Engineering an antibody Fv against an Lrp/AsnC family regulator

The starting design is an antibody Fv modelled against a helix and the neighbouring strand and loop residues of an Lrp/AsnC family transcriptional regulator from the TACK group. All structures and outcomes here are computed predictions, and none is an experimental measurement.

Target sequence: MLEAFIAVSVRPSSTTDLKRSFSANEKIKEVFYVTGEFDFLMKVEAANTFELAKIIEGLRSQEGVENTVTFIVLEKLK

Starting design: VH: QVQLQESGPGLVKPSQTLSLTCSFSGFSSSTSGYMFGWIRQPSGKGLEWLAHIFGKRFIHYNPSLKSRLTISKDTSKNQVSLKITSVTAADTAVYFCARASEEVVGFDSWGQGTLVTVSS VL: DIQMTQSTSSLSASVGDRVTITCRASQSIKDELNWYQQKPGKAVKLLIYWASDLQSGVPSRFSGSGSGTDYTLTISSLQQEDFATYFCQQSIIFSYTFGQGTKLEIK

A model of the two together, with the target as the first chain:
Amino acid sequence: MLEAFIAVSVRPSSTTDLKRSFSANEKIKEVFYVTGEFDFLMKVEAANTFELAKIIEGLRSQEGVENTVTFIVLEKLK
Amino acid sequence: QVQLQESGPGLVKPSQTLSLTCSFSGFSSSTSGYMFGWIRQPSGKGLEWLAHIFGKRFIHYNPSLKSRLTISKDTSKNQVSLKITSVTAADTAVYFCARASEEVVGFDSWGQGTLVTVSS
Amino acid sequence: DIQMTQSTSSLSASVGDRVTITCRASQSIKDELNWYQQKPGKAVKLLIYWASDLQSGVPSRFSGSGSGTDYTLTISSLQQEDFATYFCQQSIIFSYTFGQGTKLEIK
């Protein structure tokens, strides 16, 4: 079981549609609309890194998603 | 029988763009279910991963080289391509393409490799 | 980046010997570790994936073990055809890295 955080930047005109889409996506455990360089920060779980790659491909293929950055959790400290 | 075959220019002059193509066959399903990668090996040295692609938008590059690399896939031609810009003698190597699947996760099929020499 | 270290660059052994090749990751890689065999003039061959899973068509004398940062490839009874260079590779992060390789020479 892998945990990862994914930061997502989106085209401003797609924000409302993507808020709805991300909220309905069962593969996304938590999703937040955030300040800063990215628009969304989300937590996902995957059985392995190939399954994680499929989730990322799906995110990047959605209309209005411009970029994603993935942080794979190697160790949970707290 | 899965087969991957690299095709490249053999000889490239410094500062030019190196273009490589991997042709593949023997898959019973579409290429959208596989991750394809490029790995290179300079003479007498180890293996260096360059890039991989899964689907249309899942692309990652070796961080030390990423400003010079472009990977792309043409599913209608069963081909994956790699371009390396601004080549130098350090880019002389045997270049391999390889494939991974969800079940294995490792590169379970490799081409034979193609030698590319960067020389004046 | 995660560095993969194979501390032994070459190793000599006899047919029939038990051979162990080691690989260490700079950080825990959660068993996302593959082993490959490379022979001159041949395509690179996947031996082991997920640290211990044997790839189809690979002889059962090959096995993998380890966890966290320390991993091993074992050949239980070395054969003539096992003369090759062996590489480990991590896939826990999308920037894959290989160990430097261990060349196995048969006496």

Binder residues carry the prefix H: (heavy chain) or L: (light chain), and target residues have none. Numbering is sequential along each chain and follows no antibody scheme.

The heavy chain covers much of the helix. H:Met35, H:Phe54 and H:Glu102 gather around Phe50, and H:Glu102 also forms a salt bridge with Lys54. H:Phe58 rests on Ala53, Ile56 and Glu57, while the CDR-H2 backbone hydrogen-bonds to Glu57 and Arg60.

In the light chain, L:Glu32 and L:Ser91 hydrogen-bond to Thr49, and L:Trp50 lies against Asn48. L:Phe94 reaches from the helix to strand residue Ile72. Beside it, L:Ile92 meets Leu2 and Leu74, L:Gln27 touches Leu74, and L:Lys30 bonds to the Val73 backbone. Each round mutates the best design so far, called the working design.

1. H:K56S brings no real departure from the starting design in predicted affinity. This CDR-H2 residue bonds to Glu57 through its backbone, and serine keeps that bond, which suggests that the long, charged side chain contributes little. Elsewhere, L:Phe94 gains contact with Thr70. The mutation is not carried forward.

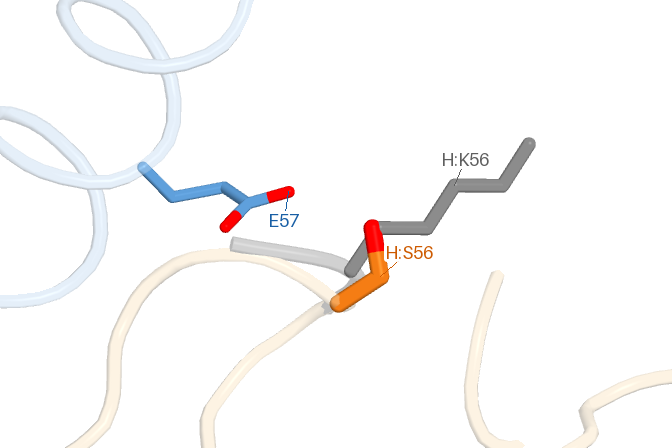
H:K56S beside Glu57, with the old side chain in gray, the new one in orange and the target in blue. In every panel, a dashed line is a polar contact in that particular model; the description keeps to bonds found in a majority of the models.

2. If L:I92S is engineered into the binder, the target is predicted to find it a far looser partner. Isoleucine sits against Leu2 and Leu74, whereas the serine variant cannot be placed reliably on the target. A small polar side chain is probably a poor match for these leucines. L:Ile92 stays.

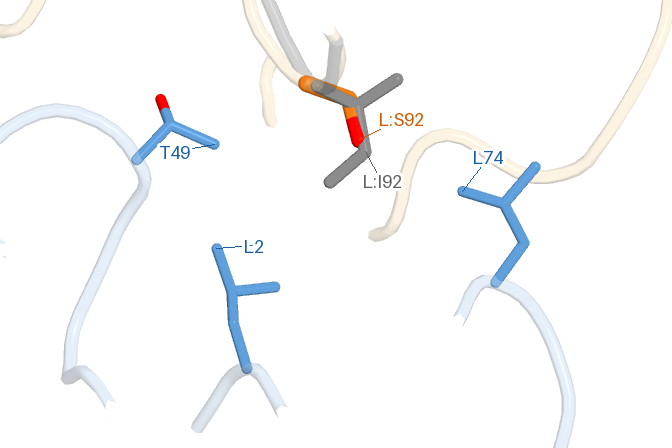
L:I92S overlaid on the earlier pose, near Leu2, Thr49 and Leu74.

3. If we introduce H:A100S, we see tighter predicted binding. Alanine and serine both merely graze Phe50 from this CDR-H3 position, and the added hydroxyl finds no partner on the target, so the contacts do not explain the gain. The variant becomes the working design.

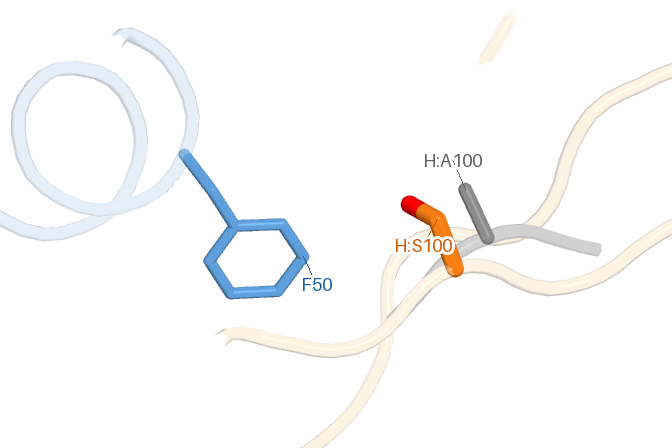
H:A100S beside Phe50.

4. After H:R57Q/H:E102L, the computed affinity is far lower, and no dependable pose emerges. H:Arg57 normally lies against Arg60, while H:Glu102 touches Phe50 and pairs with Lys54. Leucine would relieve the like-charge approach to Glu51 but forfeit the salt bridge. That may be a poor trade, although either mutation could be responsible. Neither is kept.

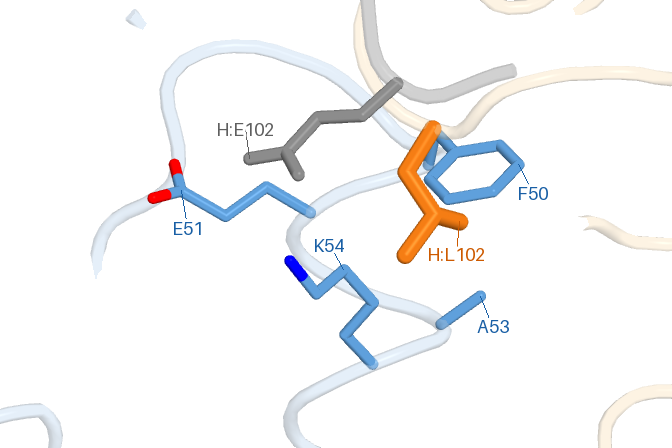
H:E102L overlaid on the earlier pose, with Phe50, Glu51, Ala53 and Lys54.

5. H:F54H/L:I92V brings a steep predicted decline from the working design and leaves the binding arrangement uncertain. Histidine offers a smaller, more polar ring where H:Phe54 covers Phe50, Lys54 and Glu57, and valine shortens the side chain that reaches Leu2. Both plausibly reduce nonpolar contact, but their effects cannot be separated. Both are discarded.

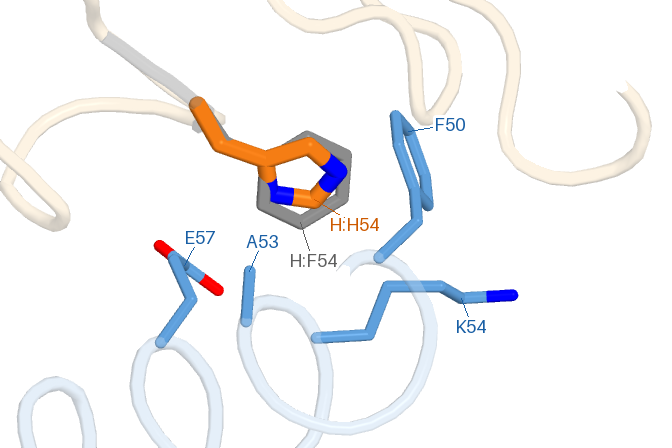
H:F54H overlaid on the earlier pose, among Phe50, Ala53, Lys54 and Glu57.

6. With H:I59P/H:E102D engineered in, the Fv is expected to be a much looser partner, and it has no convincing placement. H:Ile59 only brushes Arg60, but proline could distort the CDR-H2 backbone. Aspartate keeps the charge of H:Glu102 yet may be too short to reach Lys54. Either could account for the loss, and the pair is dropped.

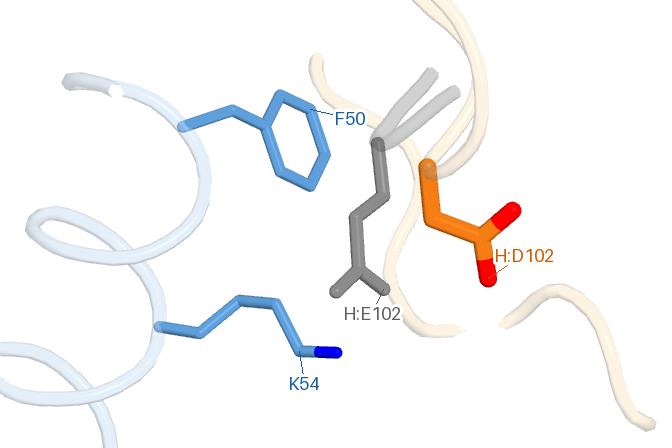
H:E102D overlaid on the earlier pose, beside Phe50 and Lys54.

7. If we introduce H:F54R, the modelled binding is far looser, with no trustworthy pose. Phenylalanine presents a flat, nonpolar face to Phe50, Lys54 and Glu57. Arginine might seem a partner for Glu57, but it removes the ring and brings positive charge near Lys54. This single mutation suggests that the packing matters more, and H:Phe54 stays.

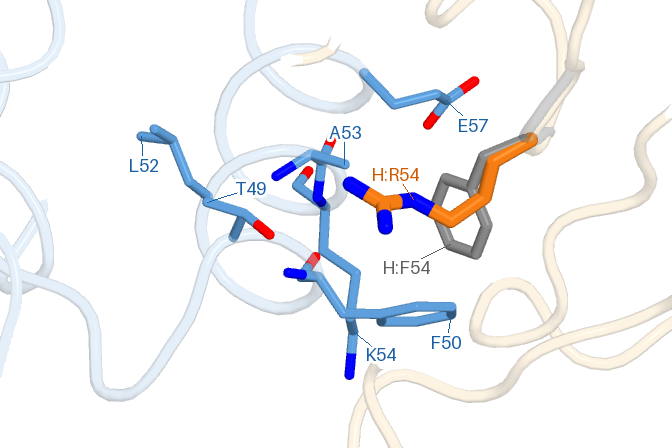
H:F54R overlaid on the earlier pose, with nearby residues including Phe50, Lys54 and Glu57.

8. After L:I92T, the predicted affinity is much lower. Threonine branches as isoleucine does, but it is shorter and brings a hydroxyl to the position facing Leu2. The variant has no reliable pose and is set aside. Together with round 2, this points to a need for hydrophobic bulk here.

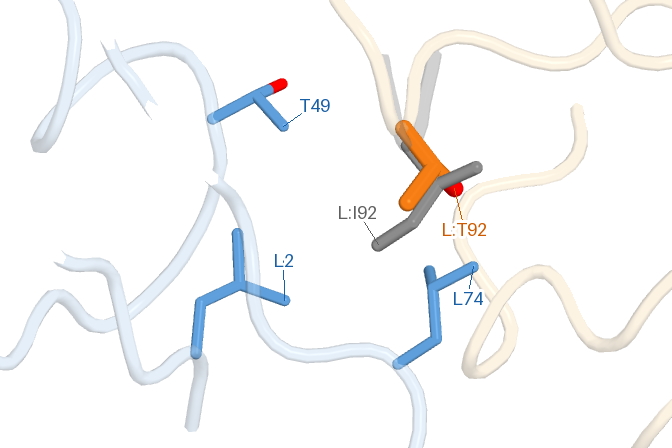
L:I92T near Leu2, Thr49 and Leu74.

9. H:H60N/L:K30R gives a predicted improvement over the working design. Arginine keeps the lysine's hydrogen bond to the Val73 backbone and exchanges packing against Leu2 for a bond to the Met1 backbone, as its broad guanidinium group allows. H:Asn60 gives up the histidine's faint contact with Arg60. The new bond may help, but neither mutation is tested alone. Both are carried forward.

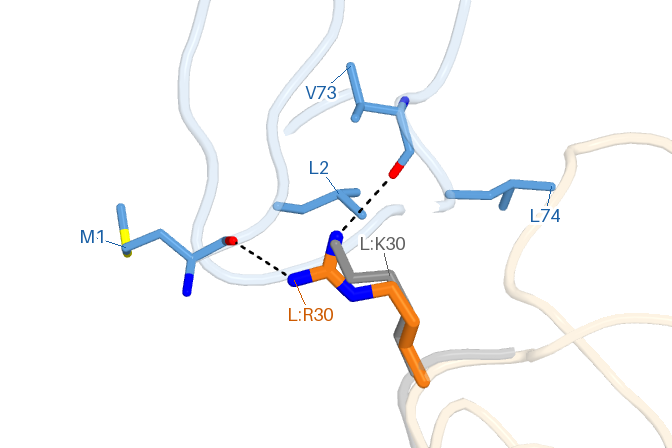
L:K30R with Met1, Leu2, Val73 and Leu74.

10. If L:W50I/L:I92T is built in, the target is expected to find a far looser partner. L:Ile50 loses the tryptophan's contact with Asn48, and L:Thr92 grazes Thr49 and Ile72 but no longer Leu2 or Leu74. Other contacts shift: L:Glu32 meets Asn48, L:Ile93 meets Ile72, and H:Phe58 trades packing against Glu57 for a backbone hydrogen bond. Since L:I92T alone is damaging in round 8, the cost of L:W50I remains unknown. Neither is retained.

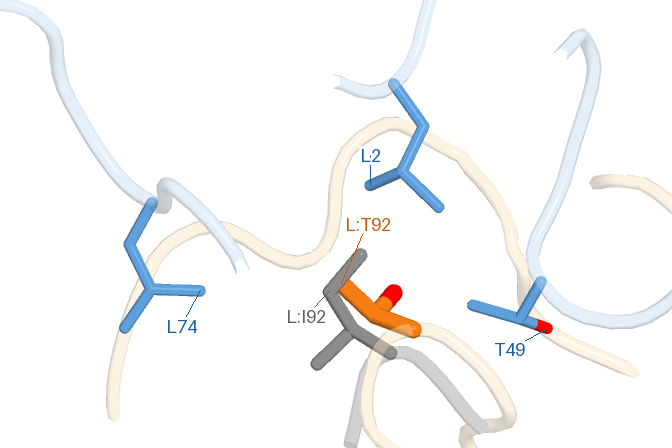
L:I92T shown with Leu2, Thr49 and Leu74.

11. Introducing L:I92L gives looser computed binding. In the working design, isoleucine lightly touches Leu2, Thr49, Ile72 and Leu74. Leucine settles against Leu2, while nearby L:Phe94 loses Ile72. The penalty is milder than for serine or threonine, suggesting that hydrophobicity matters most and shape also counts. Isoleucine stays.

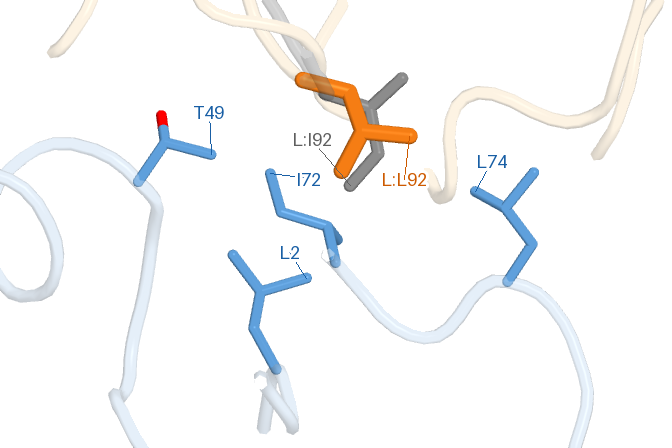
L:I92L among Leu2, Thr49, Ile72 and Leu74.

12. After H:F58Y, the modelled affinity is far lower, and the complex cannot be predicted with confidence. The phenylalanine ring fits against Ala53, Ile56 and Glu57. Tyrosine adds only a hydroxyl, so the site probably lacks either room or a hydrogen-bonding partner at the ring's tip. H:Phe58 is retained.

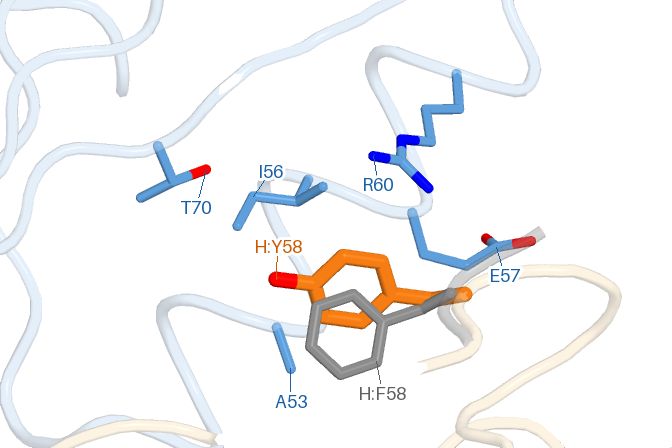
H:F58Y overlaid on the earlier pose, with Ala53, Ile56, Glu57, Arg60 and Thr70.

13. H:M35A produces a large decline in predicted affinity. Alanine still contacts Phe50, but it has much less surface to offer than methionine. Elsewhere, H:Phe58 loses its packing against Glu57 and L:Arg30 its bond to Val73. Methionine may therefore fill space that helps seat the whole Fv, and it stays.

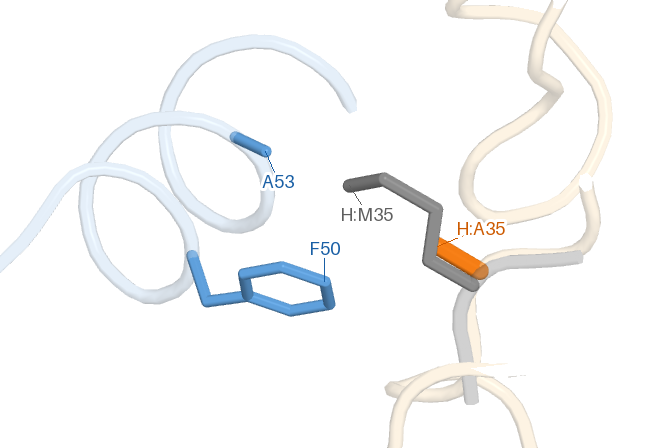
H:M35A beside Phe50 and Ala53.

14. Engineering in H:I59L/L:F94W makes the Fv a looser partner in the prediction. H:Leu59 skims Arg60 just as isoleucine does. L:Trp94 keeps the phenylalanine's contacts with Thr49, Leu52, Ala53, Ile56 and Ile72, and adds Thr70 and a hydrogen bond to the Thr49 backbone. These richer contacts do not explain the loss, which could stem from either mutation. The pair is dropped.

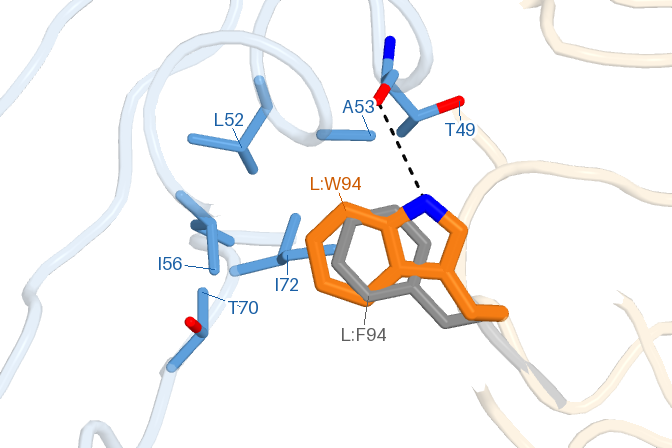
L:F94W among Thr49, Leu52, Ala53, Ile56, Thr70 and Ile72.

15. If we introduce H:F58R/H:S100F, we see much looser predicted binding and no credible pose. Arginine puts a charge where H:Phe58 meets nonpolar Ala53 and Ile56, and phenylalanine adds bulk where H:Ser100 just reaches Phe50. A buried charge and crowding are both plausible causes. The working design is unchanged.

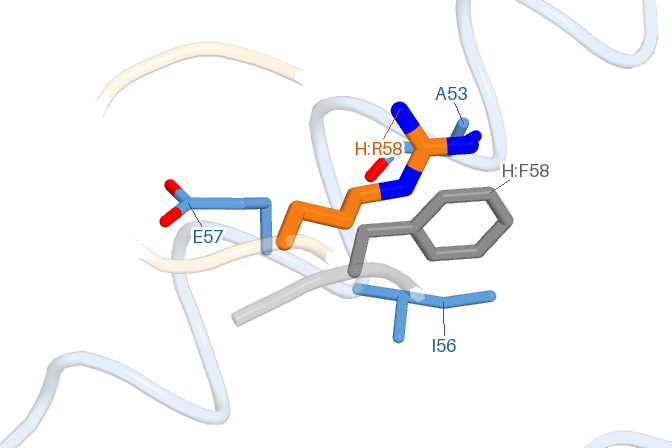
H:F58R overlaid on the earlier pose, against Ala53, Ile56 and Glu57.

16. After L:R30L, the computed affinity is higher. Leucine gives up the hydrogen bonds to the Met1 and Val73 backbones and lies against Leu74, while L:Phe94 loses contact with Ile72. Hydrogen bonds at a surface compete with water, so covering a nonpolar side chain may be worth more here. L:Leu30 enters the working design.

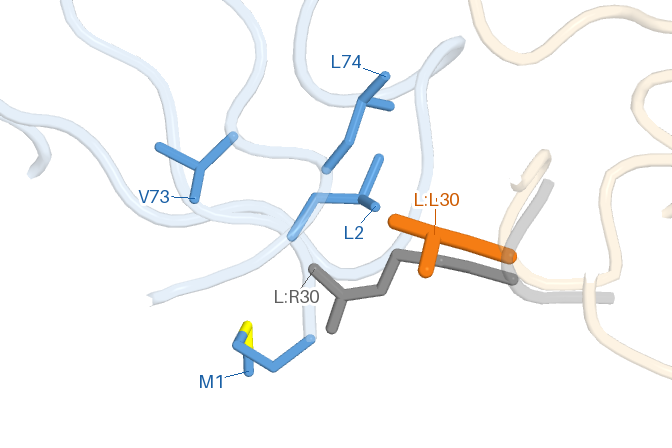
L:R30L with Met1, Leu2, Val73 and Leu74.

17. L:L30E/L:I92P brings a sharp predicted decline from the working design, with no secure placement on the target. Glutamate puts a negative charge at the position touching Leu74, near Glu75. Proline replaces the isoleucine that meets Leu2 and may bend CDR-L3. Given the sensitivity of L:Ile92, the loss cannot be assigned to the glutamate. Neither is kept.

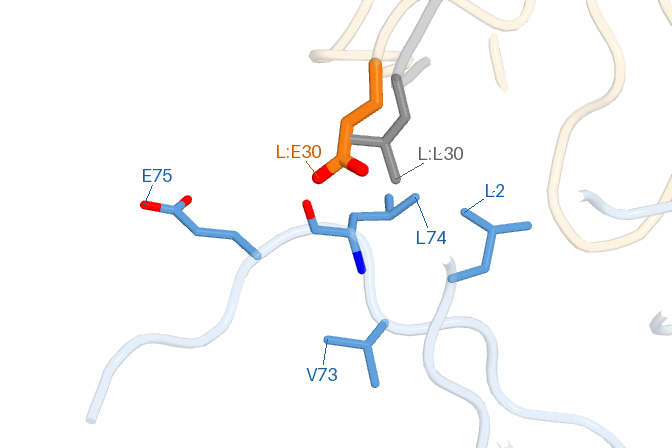
L:L30E overlaid on the earlier pose, near Leu2, Val73, Leu74 and Glu75.

18. If L:F94L is engineered in, the target is predicted to find a looser partner. Phenylalanine spans Thr49, Leu52, Ala53 and Ile56, whereas leucine rests only on Ile72. L:Leu30 also loses Leu74, and a backbone bond to Glu57 passes from H:Lys56 to H:Phe58. Leucine seems too small to cover this face of the helix, so L:Phe94 stays.

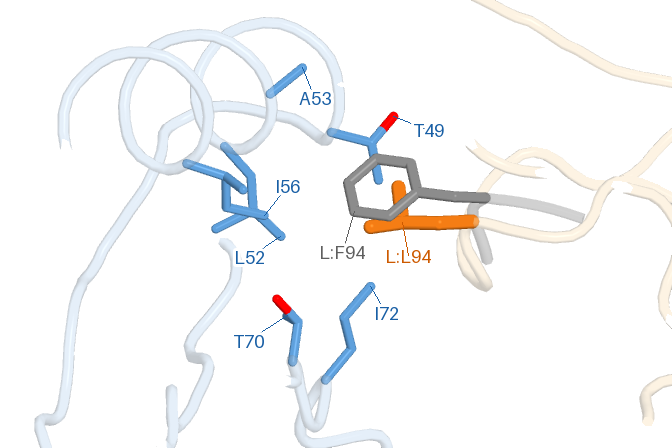
L:F94L among Thr49, Leu52, Ala53, Ile56, Thr70 and Ile72.

The best design overall is the one from round 16, which carries H:A100S/H:H60N/L:K30L relative to the start. Its predicted binding is far better than that of the starting design, and its interface is modelled with moderate confidence. In that interface, the unmutated H:Val105 also lies against Asn48 and Phe50.

Final design: VH: QVQLQESGPGLVKPSQTLSLTCSFSGFSSSTSGYMFGWIRQPSGKGLEWLAHIFGKRFINYNPSLKSRLTISKDTSKNQVSLKITSVTAADTAVYFCARSSEEVVGFDSWGQGTLVTVSS VL: DIQMTQSTSSLSASVGDRVTITCRASQSILDELNWYQQKPGKAVKLLIYWASDLQSGVPSRFSGSGSGTDYTLTISSLQQEDFATYFCQQSIIFSYTFGQGTKLEIK

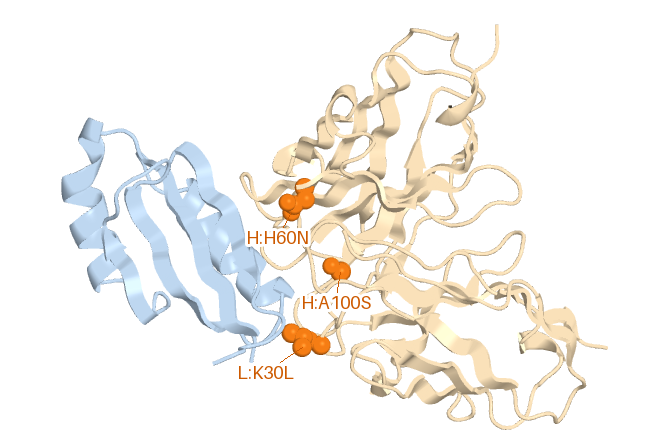
The whole final complex, with the target in pale blue, the binder in pale orange and side chains that differ from the start as orange spheres.

Against this target, the predictions favor closely fitted nonpolar side chains along the helix. H:Met35 and H:Phe54 cover Phe50, while H:Phe58 and L:Phe94 cover the surface around Ala53 and Ile56. At the neighbouring Leu2 and Leu74 patch, they favor L:Ile92 over every replacement tried, and L:Leu30 over a hydrogen-bonding arginine. They also favor the small H:Ser100, for reasons the contacts leave open, whereas H:Asn60 has no separately established benefit.

Polar contacts frame this core: L:Glu32 and L:Ser91 at Thr49, the CDR-H2 backbone at Glu57 and Arg60, and H:Glu102 at Lys54. These appear worth preserving, although the salt bridge is probed only in paired mutations and serine serves about as well as H:Lys56.

The predictions disfavor small polar replacements for L:Ile92, arginine in place of H:Phe54, a hydroxyl on H:Phe58, and smaller side chains at H:Met35 or L:Phe94. Proline in the binding loops and tryptophan in place of L:Phe94 also call for caution, though that evidence comes from paired mutations. Overall, predicted binding seems to follow the shape and hydrophobic fit of the side chains more closely than the addition of hydrogen bonds.